The target is a STAS/SEC14 domain-containing protein from Flammeovirgaceae.

Target sequence: MKEKRTILFAGDTITIVVHEALALMEVIYYGFTTMEEFKKAWEIILDSDLNQIKVEKMLLDQNFMHVKHEAFSWWMDNWYPRASKKFNFFGNKNIAIVAAVNFVADFQTKEDVMKIRSKCPKLKVEIFGNYDSAVRWLKK

Starting minibinder sequence: SILKETIKIIESKLKSGSLSKKEFRKIIKMLFLSNGLDRLGWTKEDEEKLKKLFEEAEKKFAEQKQ

Here is the predicted structure of the unmutated complex.
Amino acid sequence: MKEKRTILFAGDTITIVVHEALALMEVIYYGFTTMEEFKKAWEIILDSDLNQIKVEKMLLDQNFMHVKHEAFSWWMDNWYPRASKKFNFFGNKNIAIVAAVNFVADFQTKEDVMKIRSKCPKLKVEIFGNYDSAVRWLKK
Amino acid sequence: SILKETIKIIESKLKSGSLSKKEFRKIIKMLFLSNGLDRLGWTKEDEEKLKKLFEEAEKKFAEQKQ
Repeated sequence: MKEKRTILFAGDTITIVVHEALALMEVIYYGFTTMEEFKKAWEIILDSDLNQIKVEKMLLDQNFMHVKHEAFSWWMDNWYPRASKKFNFFGNKNIAIVAAVNFVADFQTKEDVMKIRSKCPKLKVEIFGNYDSAVRWLKK
Repeated sequence: SILKETIKIIESKLKSGSLSKKEFRKIIKMLFLSNGLDRLGWTKEDEEKLKKLFEEAEKKFAEQKQ
């Protein structure tokens, strides 16, 4: 049986899908994302009523992602503090990241995860080399 | 798999020069929206091919803007 899903955003290089039965938000990157589109997508998440739709975990599929490093800085310094005040989501939730396989992207992802763990010690963030492993971990 | 079929479509359109940036993004979006939470039949080899096609397409789009 296919699970019901809601598309919050279907942009040029980012799509955001909520899988309601799993309380799971999926963020899929597929291309070279401008700072404008990156911010637009994450602002839509912030404007959503995630508590009402009970999102408890997040899957970030970064395998096909190309963003500037400034995107993560903006996320950590601007977006996350606002989201953490608005939603209980980021206090106790799991985040699975499907990492890009090239060395440069893997290195930046690992740096970003270390920063998240340092700044947000209650978040359970893990990196996965493939999509199915990430989904399996989130479904535990 | 839908990934293999998508790769063939993109390769053909890139070879013929008929792929616009808007069309490319639409094809890619449809690929990622077609598979719920599983990627049955997606292999690492095909995923790497898709990554190379992203790079090739972006290069061609940049050349068209010059």

All structures here, and the binding outcomes judged from their interfaces, are computed rather than measured.

## Mutant 1: R25N+L37F

Binder R25, in helix 2, forms a salt bridge with target D12, while loop residue L37 rests against target H19, L24 and V135. What follows from a neutral amide at the first site and an aromatic ring at the second?

Prediction: The pair is expected to enhance affinity, and this mutant becomes the reference. The binder shifts: N25 meets target T13 and hydrogen-bonds to the backbone of target F32, while F37 lies against target T15 and Y30. Binder K21 and F24 also reach target F32. Better coverage of these target aromatics may explain the gain, though neither edit can be credited alone.

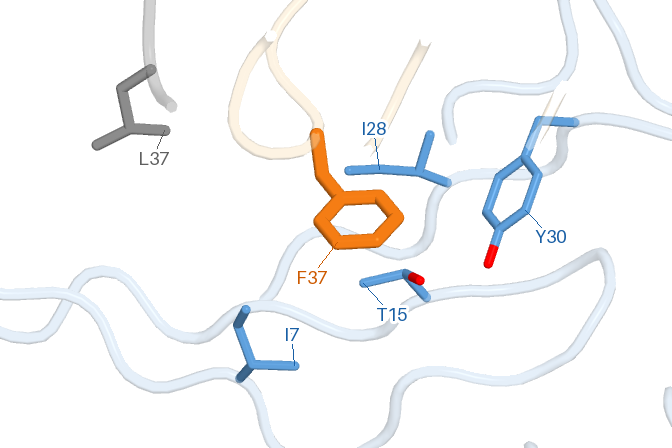
L37F near target I7, T15, I28 and Y30, with the old binder overlaid on the new pose (old side chain gray, new orange, target blue). Throughout, dashed lines are the polar contacts of just the one model drawn; some don't hold up in repeat predictions, and the text doesn't count them.

## Mutant 2: F54W+E58D

In binder helix 3, F54 sits among target G31, F32, F64 and H66, and E58 touches target F32. How do a larger ring and a shorter acid fare?

Prediction: Predicted binding is reduced. W54 leaves target G31 and F32 for M65, V101 and N102, and D58 adds a hydrogen bond to target N102. The new contacts apparently do not make up for the original fit.

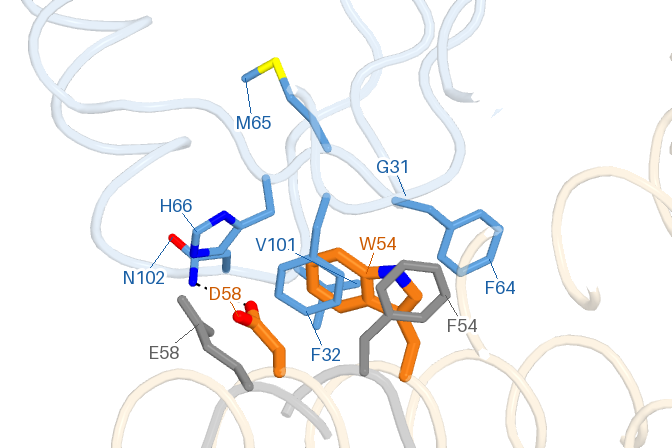
F54W+E58D among target G31, F32, F64, M65, H66, V101 and N102.

## Mutant 3: K51D+A57P

Binder K51 hydrogen-bonds to target N63 and leans on F64; binder A57 touches target F32. What do a charge reversal and a proline do in helix 3?

Prediction: They are expected to reduce affinity sharply. The binder shifts, and neither new residue holds a steady contact. Aspartate probably lacks lysine's reach, and proline may distort the helix.

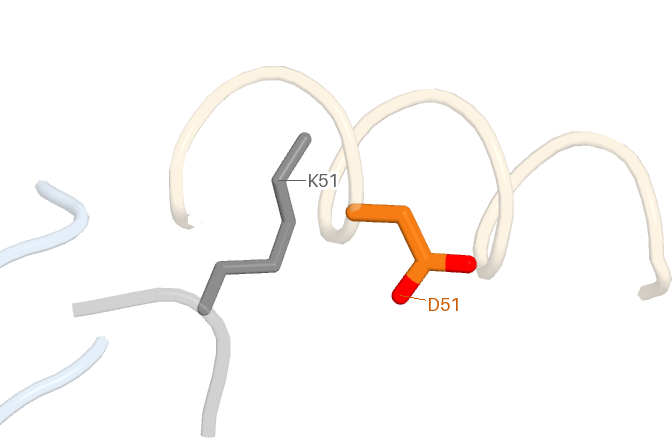
K51D, with the old binder overlaid on the new pose and no target residue close enough to draw.

## Mutant 4: N25Y+F54I

Binder N25 meets target T13 and the F32 backbone, while binder F54 spans target G31, F32, F64 and H66. What if the first gains a ring and the second gives one up?

Prediction: Predicted binding is greatly reduced. In a shifted pose, Y25 keeps the backbone hydrogen bond and adds target Y30 and G31, but I54 reaches only target F64. Binder K21 and F24 also leave target F32, so poorer coverage of that ring is a plausible cause.

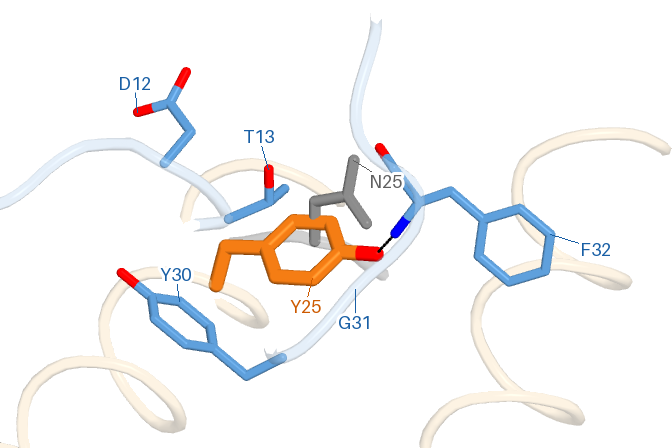
N25Y beside target D12, T13, Y30, G31 and F32.

## Mutant 5: F24L+E58Y

Binder F24 in helix 2 and E58 in helix 3 both touch target F32. Does it matter which helix supplies an aromatic ring?

Prediction: This exchange is expected to reduce affinity greatly. Y58 touches target F32 and hydrogen-bonds to H66, but L24 has no steady partner. The added ring may be unable to replace the lost packing.

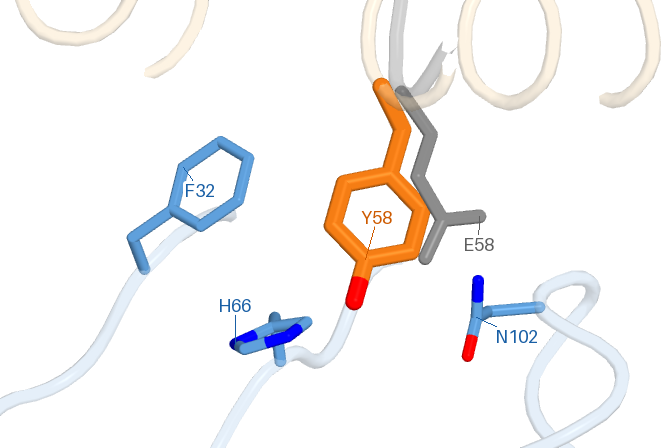
E58Y near target F32, H66 and N102, with the old binder overlaid on the new pose.

## Mutant 6: N25L+G36W

Binder N25 hydrogen-bonds to the target F32 backbone, and the backbone of binder loop residue G36 bonds to target R5. How do hydrophobic side chains suit these sites?

Prediction: Predicted binding is severely reduced, and the binder cannot be placed reliably. Leucine's side chain cannot hydrogen-bond, and tryptophan may crowd the loop; either could be responsible.

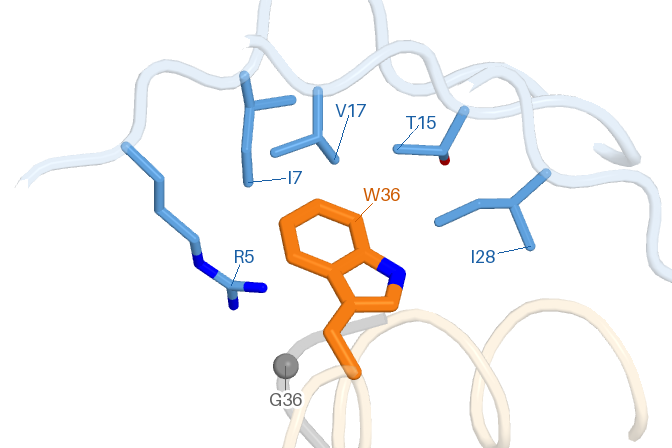
G36W overlaid on the reference pose, near target R5, I7, T15, V17 and I28.

## Mutant 7: G36S

Binder G36 meets target R5 through its backbone. What happens with just a small serine there?

Prediction: Serine is expected to reduce affinity. The bond to target R5 survives, although binder F54 loses target F32. The local contacts do not explain the result; perhaps the loop prefers glycine's backbone freedom.

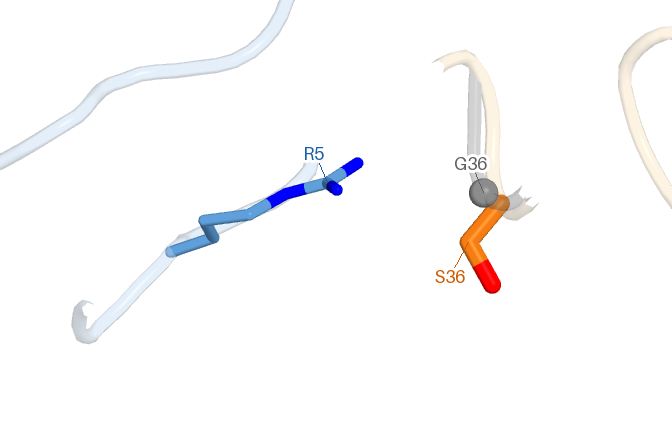
G36S beside target R5.

## Mutant 8: F32L+L50Y

The binder's own F32, in helix 2, lies across target I28, Y30 and F64, and L50 in helix 3 also touches target F64. What comes of shrinking one and enlarging the other?

Prediction: Predicted binding is strongly reduced. L32 retains only target Y30. Y50 still meets target F64, but binder K51 loses that residue and its hydrogen bond to target N63. Packing around target F64 seems to loosen.

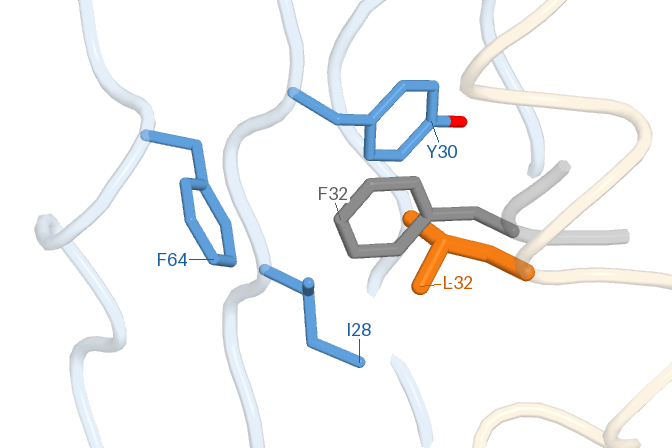
Binder F32L against target I28, Y30 and F64.

## Mutant 9: K21E

Binder K21, in helix 2, rests against target F32. What does reversing its charge do?

Prediction: Predicted binding is improved, and K21E joins R25N+L37F in the reference. E21 touches the same target ring, so the contacts offer no explanation. A better charge balance on this lysine-rich helix is one possibility.

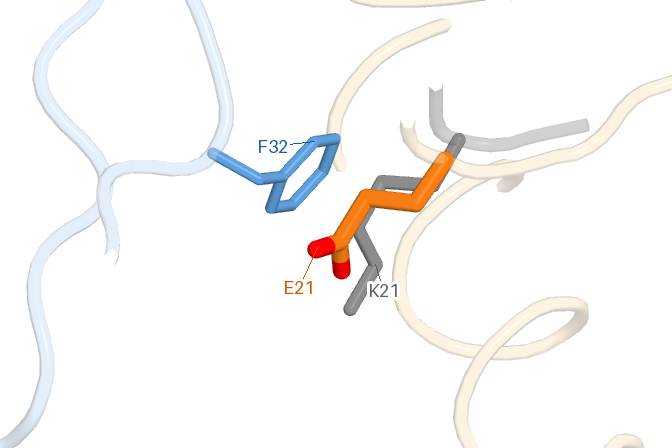
K21E beside target F32.

## Mutant 10: K52E+F54D

In helix 3, binder K52 has no steady target partner, whereas F54 contacts target G31, F32, F64 and H66. How do acids fare at these positions?

Prediction: Together they are expected to reduce affinity drastically, and no dependable pose emerges. A charge in the aromatic patch is the likelier cause, though this pair cannot establish that.

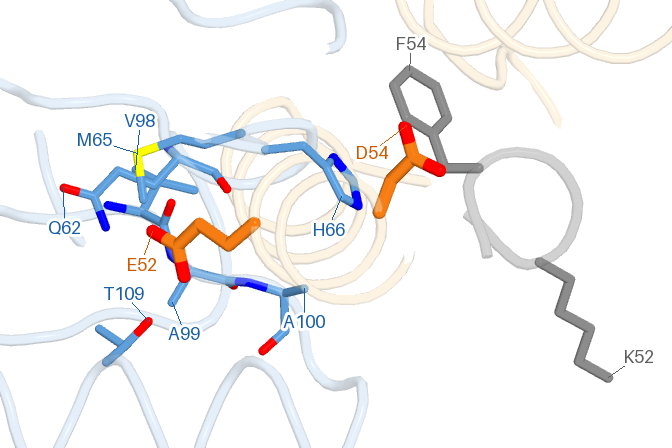
K52E+F54D overlaid on the reference pose, with target residues including Q62, M65, H66 and V98.

## Mutant 11: L40A+F54D

Binder loop residue L40 makes no lasting target contact. What if it is trimmed while aspartate replaces binder F54 against target G31, F32, F64 and H66?

Prediction: Predicted binding is again greatly reduced, with the binder's placement uncertain. Suspicion falls on F54D, the edit shared with the previous mutant.

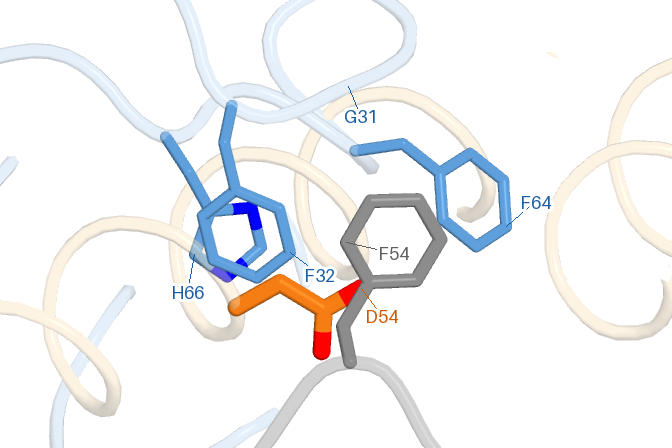
F54D overlaid on the reference pose, among target G31, F32, F64 and H66.

## Mutant 12: F54D

Binder F54 bridges target F32 and F64. What does aspartate do here by itself?

Prediction: This edit alone is expected to reduce affinity greatly. The binder adopts a different pose, in which D54 only grazes target G11. A short, charged side chain presumably cannot fill the ring's space and is costly to bury.

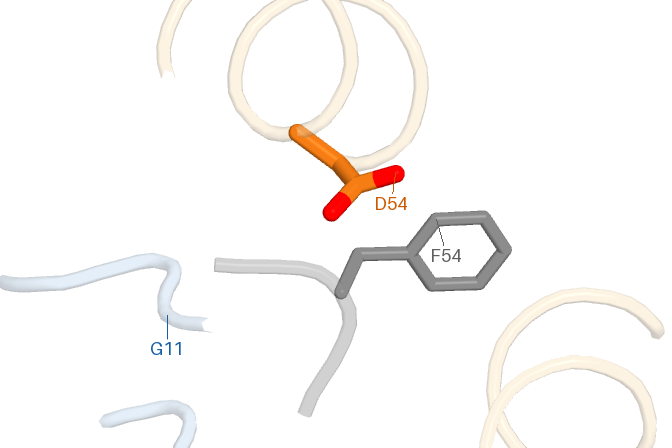
F54D near target G11, with the old binder overlaid on the new pose.

## Mutant 13: L50Q+A57E

Binder L50 and A57 touch target F64 and F32, respectively. How does this face of helix 3 respond to polar side chains?

Prediction: Predicted binding is much reduced, leaving no trustworthy pose to inspect. An amide and an acid may be poor substitutes for nonpolar packing, though their effects cannot be separated.

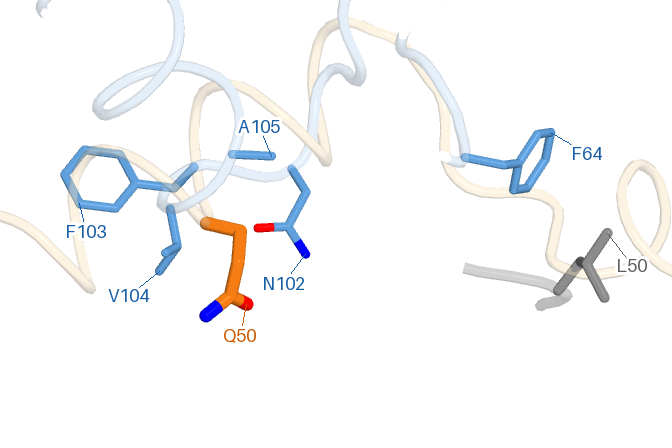
L50Q overlaid on the reference pose, near target F64, N102, F103, V104 and A105.

## Mutant 14: L40A

Binder L40 sits in the loop without a regular target partner. What does trimming it alone do?

Prediction: Predicted binding is essentially unchanged, and the edit is not kept. A40 also lacks steady contact, which probably explains the tolerance. A new salt bridge from binder D38 to target K2 brings no evident benefit.

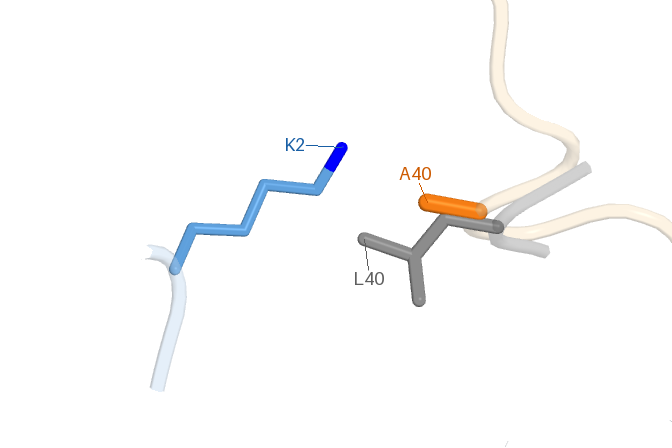
L40A with target K2.

## Mutant 15: N25T+F37I

Binder N25 meets target T13, G31 and the F32 backbone, while binder F37 covers target T15 and Y30. How do two beta-branched residues compare?

Prediction: They are expected to reduce affinity steeply. The pose shifts, and T25 touches target T13 and Y30 without the backbone hydrogen bond. I37 moves to target H19, L22, L24 and V135, much where L37 began. The pair seems to undo part of the first mutant's rearrangement.

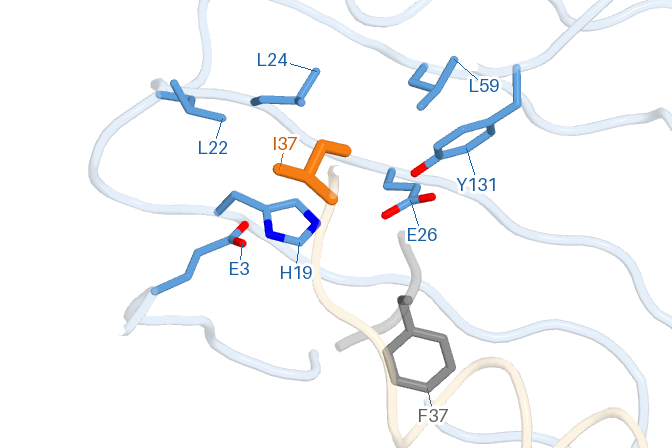
F37I near target H19, L22, L24 and Y131, with the old binder overlaid on the new pose.

## Mutant 16: L40V+E47D

Binder L40 has no steady contact, and E47 in helix 3 only brushes target N63 and F64. What if both are shortened?

Prediction: Expected affinity stays about the same, so the reference stands. V40 remains unengaged and D47 skims the same target residues, suggesting that both positions are peripheral.

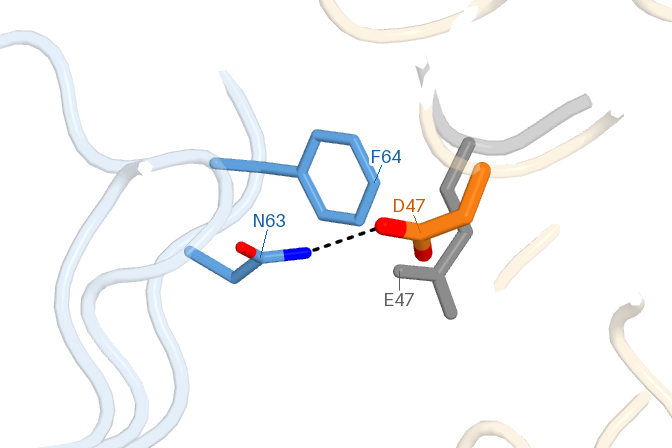
E47D near target N63 and F64.

## Mutant 17: A57Y

Binder A57 places a methyl group against target F32. What happens with a whole aromatic ring there?

Prediction: Predicted binding is sharply reduced. Y57 still touches target F32, but binder F54 loses target G31 and binder F37 loses target Y30. The extra bulk probably disturbs packing across the interface.

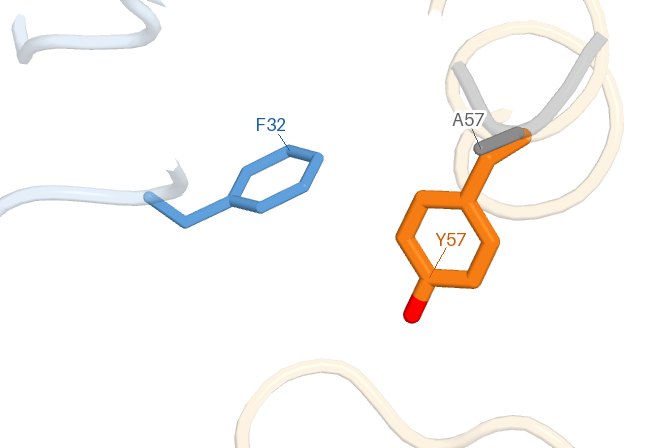
A57Y beside target F32, with the old binder overlaid on the new pose.

## Mutant 18: N25S

Binder N25 combines a hydrogen bond to the target F32 backbone with packing against target T13 and G31. How does a smaller polar residue compare?

Prediction: Serine is expected to reduce affinity greatly. S25 keeps the hydrogen bond but loses the packing, and binder F54 leaves target F32 and H66. Asparagine's length and shape appear to matter beyond the bond itself.

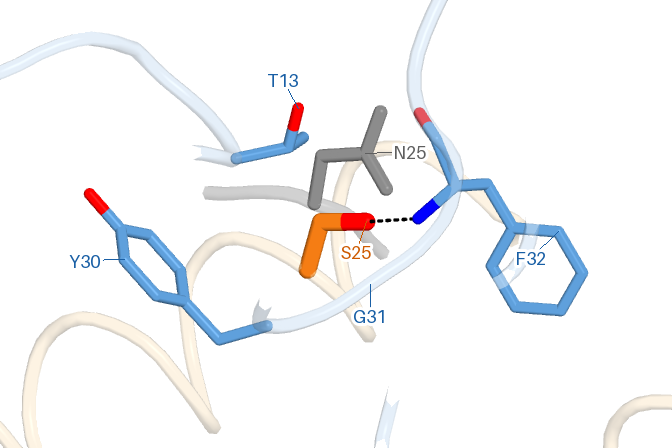
N25S beside target T13, Y30, G31 and F32.

## What the target wants

The best design is mutant 9, carrying K21E+R25N+L37F. Its predicted binding is greatly improved over the start, and its interface is modelled with confidence.

Final sequence: SILKETIKIIESKLKSGSLSEKEFNKIIKMLFLSNGFDRLGWTKEDEEKLKKLFEEAEKKFAEQKQ

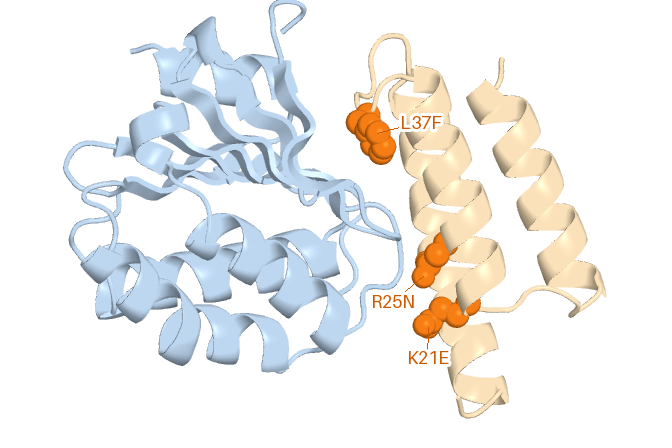
The final complex, with the target pale blue, the binder pale orange and the K21E, R25N and L37F side chains as orange spheres.

The predictions favor a binder that closely covers target Y30, F32 and F64. Phenylalanine at binder position 54 bridges the latter two, with a small alanine at 57 beside it. Binder F24, F32, F37 and L50 extend this nonpolar surface, although they were only edited in pairs.

Around that core, the predictions favor binder N25 for its fit and its hydrogen bond to the target backbone, glycine at 36, and glutamate over lysine at 21. Binder R39 and K51 supply polar links to target D61 and N63, while binder positions 40 and 47 tolerate the shorter residues tried. The changes to avoid are an acid at binder position 54, bulk at 57, and replacement of N25 or G36.